Fitting a minibinder to a PemK/MazF family toxin

How can a helical binder cover a surface where nonpolar side chains lie among acidic groups and exposed backbone? Burying the nonpolar parts is generally favorable, but any polar group that loses its water needs a new partner. This site belongs to a type II toxin-antitoxin system PemK/MazF family toxin from a Solirubrobacterales bacterium. All structures here, and all gains, losses and ties in binding, are computed rather than measured.

Target: MIHRGGVYEAELPGAGPHPVVVLTREEAIPVLNSVTIALVTSTRRGHPAEVRLSGEQLDLHDESVINCDDLATVPKRLLGRSRGYLSVGELANLDRALRIALDLG

Starting binder: SEITLEELEEALLEIVADSENREEDRSYIRAFIRQIRFLIKMKRRGKKSEEEALEYAFKQFKDLAKFIEMDEEQVGKLKEAVKDLIKNQ

The target presents Val88, Leu91, Ala92 and Asp95 on a helix, preceded by Tyr85 on a strand and Leu86 and Ser87 in a loop. Its His3, Glu26, Glu27, Glu56 and Gln57 also line the site. The 89-residue binder meets this surface with helices 2 and 3. Each variant alters the working design, meaning the best binder so far.

1. Binder Phe38, on helix 2, rests against target Gln57. Could F38Y cost the binder some of its grip? Prediction: No, the modelled grip tightens. Tyr38 still rests on Gln57, while binder Phe32 loses contact with target Val88 and binder Tyr56 loses its hydrogen bond to Gln57. These contacts do not explain the gain. F38Y is kept.

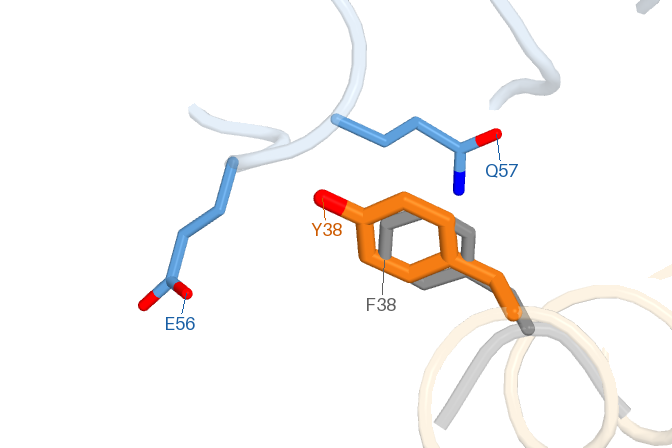
F38Y, with the old side chain gray, the new one orange, and target Glu56 and Gln57 blue. These views use one predicted model apiece and draw its polar contacts as dashes; a bond that most other predictions lack is treated as absent in the text.

2. Binder Glu23, on helix 2, lies near the like charge of target Glu27. Is binding weaker or stronger with E23S? Prediction: Neither. Serine removes the charge and only grazes Glu27, suggesting that the repulsion costs little. The working design keeps Glu23.

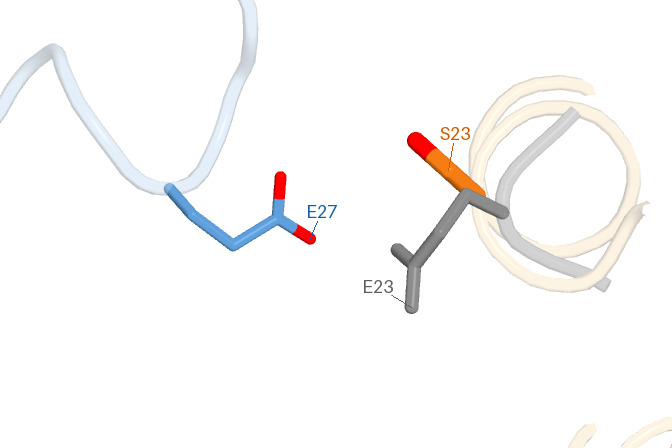
E23S beside target Glu27.

3. Binder Ser27, on helix 2, lightly touches target Arg4 and Leu91. Should the S27N variant bind worse than the working design? Prediction: No, it is expected to bind better. Asn27 also reaches target Glu26. The longer polar side chain may fill the space better, though such faint contacts leave the reason uncertain. S27N is carried forward.

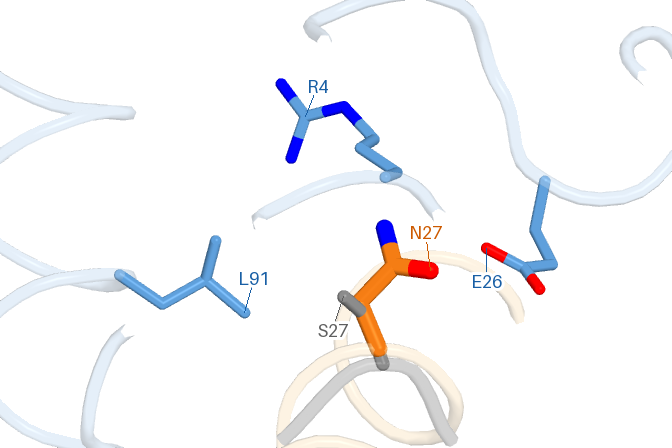
S27N with target Arg4, Glu26 and Leu91.

4. Binder Leu64, on helix 3, just brushes target Val88. Can L64E be regarded as beneficial for engaging the target? Prediction: No, it is severely detrimental. No reliable bound arrangement emerges. Leucine may support packing between the binder's helices, where a carboxylate would be costly to bury. Leu64 stays.

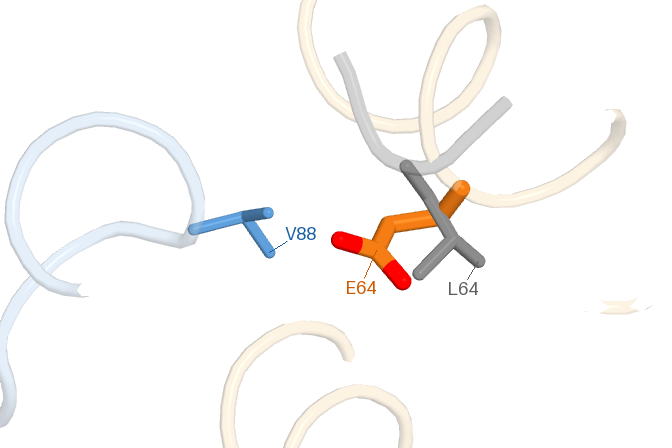
L64E beside target Val88.

5. Binder Gln60, on helix 3, hydrogen-bonds to the backbone of target Val88. Could Q60L loosen the binder's grip? Prediction: Yes, the computed grip loosens greatly. The binder can no longer be placed with confidence. Leucine's side chain cannot hydrogen-bond, so it probably leaves that backbone without a partner. Gln60 is retained.

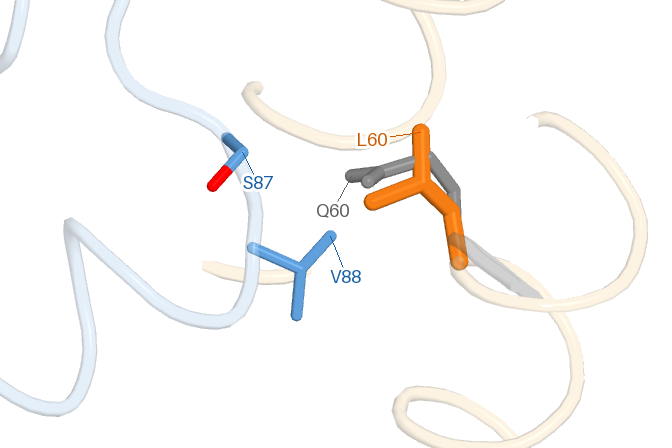
Q60L laid onto the earlier design's pose, with target Ser87 and Val88.

6. Binder Arg30, on helix 2, lies against target Glu26 and forms a salt bridge with Glu27, while binder Gln60 bonds to the target's Val88 backbone. Is binding weaker or stronger with R30F+Q60E? Prediction: Neither. Phe30 loses the bridge and only skims Glu26. Glu60 keeps the backbone bond and contacts target Ser87, suggesting that a hydrogen-bond acceptor of this length suffices, although the two substitutions could offset each other. Neither is kept.

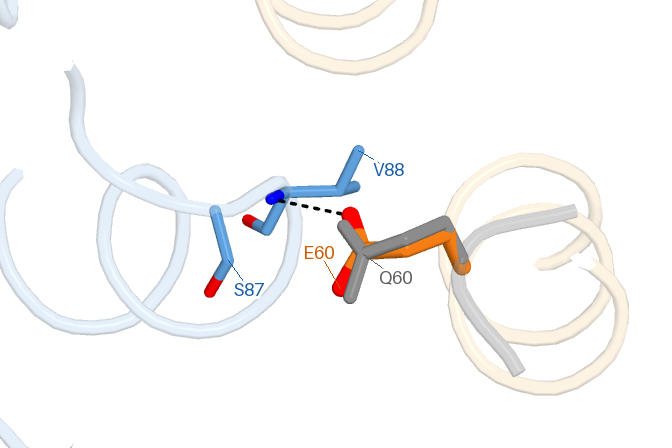
Q60E with target Ser87 and Val88.

7. Binder Asn27 makes glancing contact with target Arg4, Glu26 and Leu91. Should we expect N27Y to bind worse than the working design? Prediction: Yes, far worse. The model finds no convincing placement for this variant. A space that accepts serine and asparagine may be too tight for an aromatic ring. Asn27 stays.

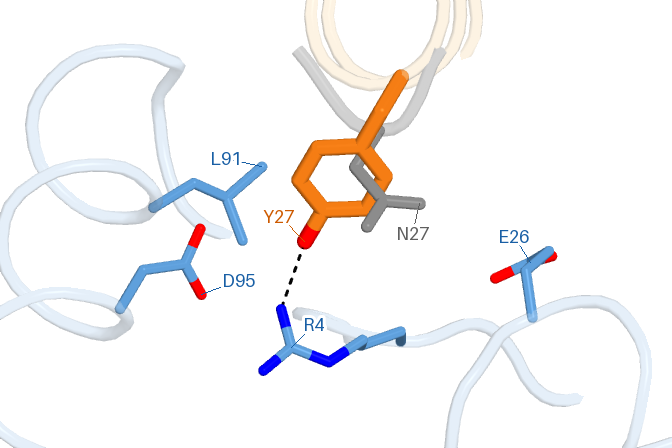
N27Y with target Arg4, Glu26, Leu91 and Asp95.

8. Binder Gln35, on helix 2, sits against target Ser87 and hydrogen-bonds to target Gln57 and the backbone of Tyr85 and Leu86. Can Q35E be counted as beneficial? Prediction: No, it is detrimental. Glu35 keeps the Gln57 bond and Ser87 contact but loses both backbone bonds, probably because a carboxylate cannot donate hydrogen bonds to carbonyls. Binder Arg34 also loses its salt bridge to target Glu26, and binder Gln60 its backbone bond. New contacts from binder Tyr38 and Tyr56 to target Glu56 apparently fail to compensate. Gln35 remains.

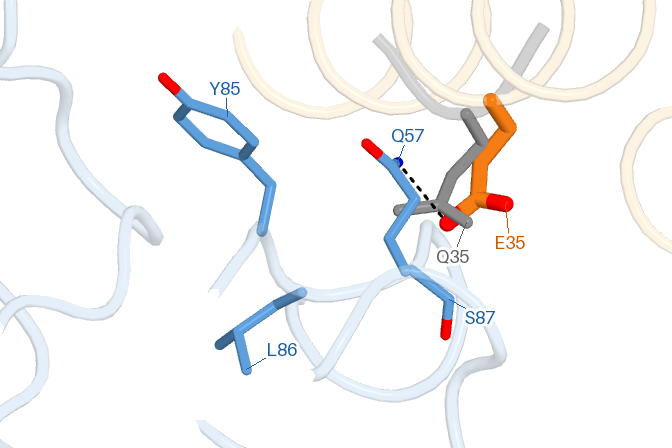
Q35E with target Gln57, Tyr85, Leu86 and Ser87.

9. Binder Arg34, on helix 2, lies against target His3 and Tyr85, hydrogen-bonds to His3 and pairs with target Glu26. Could R34V cost the binder some grip? Prediction: Yes, the modelled loss is large. Val34 retains only the Tyr85 contact. Binder Arg30 now bridges to Glu26, and both it and binder Ala31 touch Tyr85. Valine is probably too short to cover His3, and its branched shape suits helices poorly. R34V is dropped.

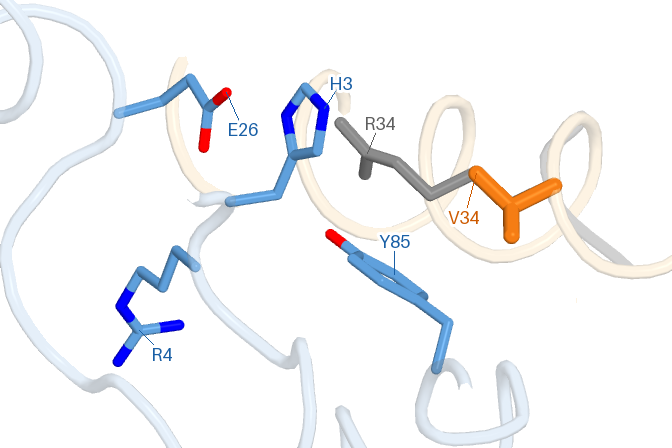
R34V with target His3, Arg4, Glu26 and Tyr85.

10. Binder Arg34 engages target His3, Glu26 and Tyr85, while binder Tyr56, on helix 3, grazes target Ser87. Is binding weaker or stronger with R34F+Y56K? Prediction: Stronger. Phe34 covers both His3 and Tyr85, binder Arg30 gains contact with His3 and takes over the Glu26 salt bridge, and Lys56 just reaches target Glu56. The ring plausibly supplies the coverage that valine lacks, but neither substitution can be credited alone. Both enter the working design.

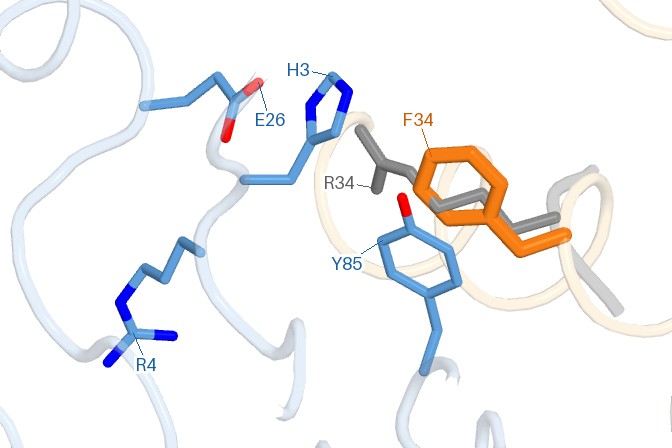
R34F with target His3, Arg4, Glu26 and Tyr85.

11. Binder Gln35 still bonds to target Gln57 and the backbone of Tyr85 and Leu86. Should the Q35W variant bind worse than the working design? Prediction: Yes, much worse. Its position on the target becomes uncertain. The bulky indole probably cannot fit here or reproduce the amide's hydrogen bonds. Gln35 is retained.

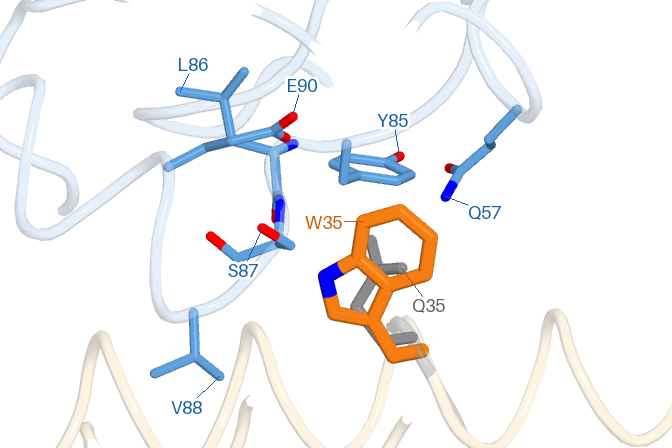
Q35W laid onto the earlier design's pose, with target Gln57, Tyr85 through Val88, and Glu90.

12. Binder Glu23 remains close to the negative charge of target Glu27. Can E23R be regarded as beneficial? Prediction: No, it is inconsequential. Arg23 forms a salt bridge with Glu27 but approaches positive target Arg25, and binder Arg30 and Ala31 gain contact with target Tyr85. Since acidic, neutral and basic residues fare alike, water may screen the charges here. E23R is not adopted.

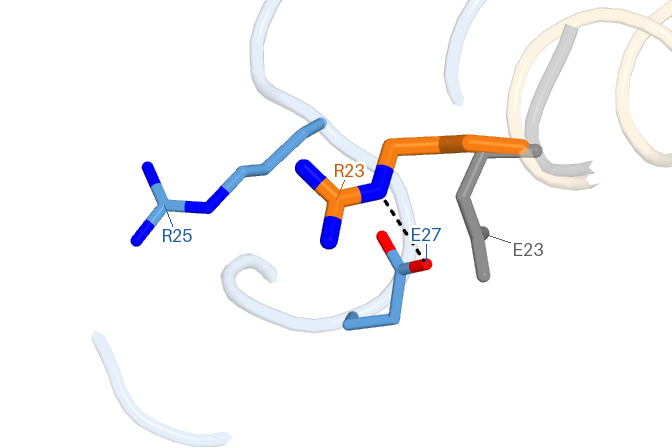
E23R with target Arg25 and Glu27.

13. Binder Ala31, on helix 2, sits against target Val88. Could A31L weaken the binder's hold? Prediction: Yes, the computed hold weakens sharply. No dependable complex is obtained. Alanine probably lets the helix approach closely, whereas leucine would wedge the surfaces apart. Ala31 stays.

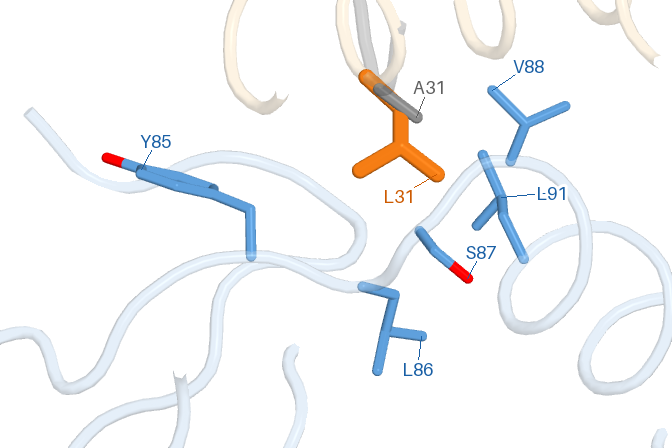
A31L laid onto the earlier design's pose, with target Tyr85 through Val88 and Leu91.

14. Binder Tyr38 leans on target Gln57. Is binding weaker or stronger with Y38N? Prediction: Far weaker. Asn38 hardly reaches Gln57, although binder Ala31 gains contact with target Tyr85. Phenylalanine and tyrosine both cover Gln57, so the likely loss is the broad face of a ring. Tyr38 remains.

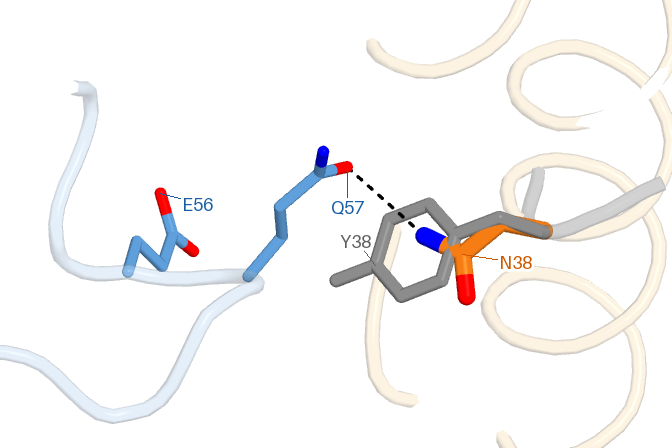
Y38N with target Glu56 and Gln57.

15. Binder Asn27 brushes target Arg4, Glu26 and Leu91, and binder Phe34 covers target His3 and Tyr85. Should N27S+F34R, which restores two starting residues, bind worse than the working design? Prediction: Yes, worse. Ser27 no longer reaches Glu26. Arg34 recovers its His3 hydrogen bond and Glu26 salt bridge, while binder Arg30 loses its His3 contact and its own Glu26 bridge. The arginines may compete for one partner, but variant 3 suggests that losing Asn27 could also account for the decline. Neither reversal is kept.

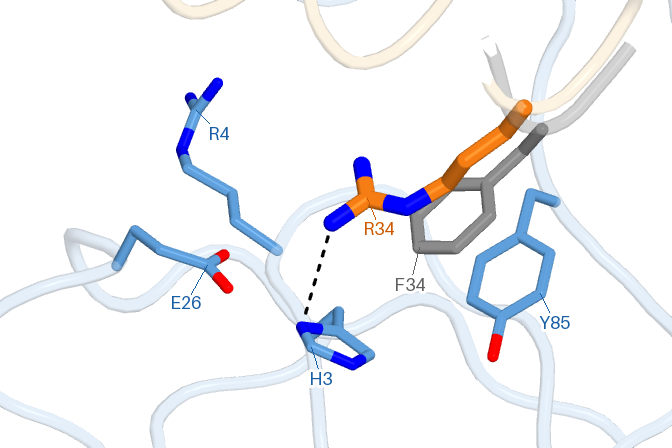
F34R with target His3, Arg4, Glu26 and Tyr85.

16. Binder Gln60 holds its hydrogen bond to the backbone of target Val88. Can Q60V be considered beneficial? Prediction: No, it is strongly detrimental. Val60 makes no consistent target contact. Binder Gln35 switches to the Val88 backbone and gives up its bonds to target Gln57, Tyr85 and Leu86. As with leucine, the missing acceptor is the likely cause, and here the disturbance seems to spread. Gln60 stays.

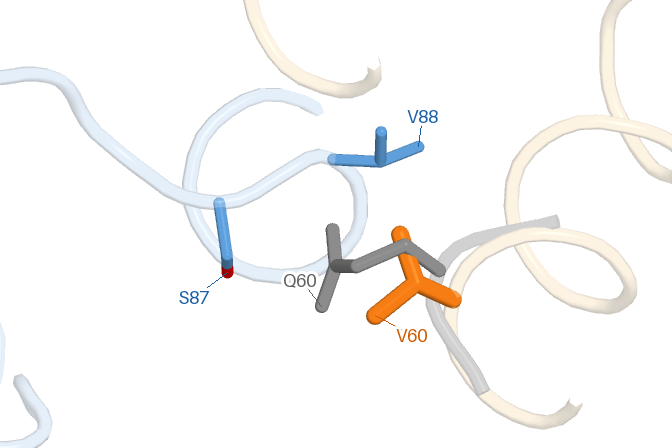
Q60V with target Ser87 and Val88.

The best design overall is variant 10, carrying S27N+R34F+F38Y+Y56K. It is predicted to bind far better than the starting design, with a confidently modelled interface that also includes a salt bridge from binder Lys48 to target Glu56.

Final binder: SEITLEELEEALLEIVADSENREEDRNYIRAFIFQIRYLIKMKRRGKKSEEEALEKAFKQFKDLAKFIEMDEEQVGKLKEAVKDLIKNQ

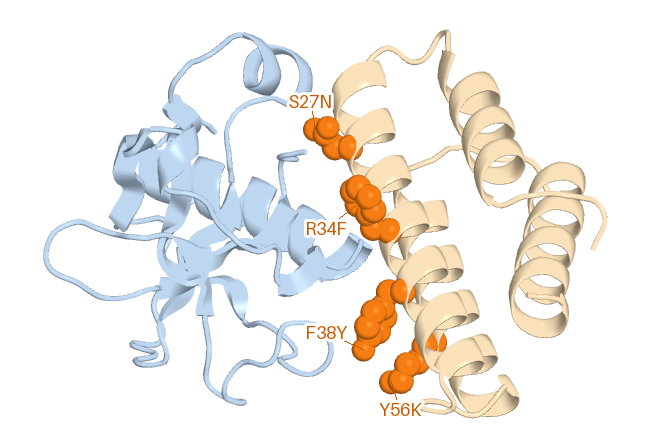
The final complex, with the target pale blue, the binder pale orange, and side chains that differ from the start as orange spheres.

The predictions favor a binder that satisfies the target's backbone from Tyr85 to Val88, using glutamine at binder position 35 and an acceptor such as glutamine at 60. Around these, they favor small alanine at 31, a modest polar residue at 27 (asparagine over serine), tyrosine at 38 and leucine at 64. At 34 they favor a side chain large enough to cover target His3 and Tyr85, with phenylalanine doing best in the company of binder Lys56 and Arg30. Binder Tyr28, Asp63 and Phe67 also contact the target helix but remain untested, and charge at binder position 23 matters little.

The changes they disfavor are added bulk at 31 or 35, a large ring at 27, acids at 35 or 64, short side chains at 34 or 38, and nonpolar residues at 60.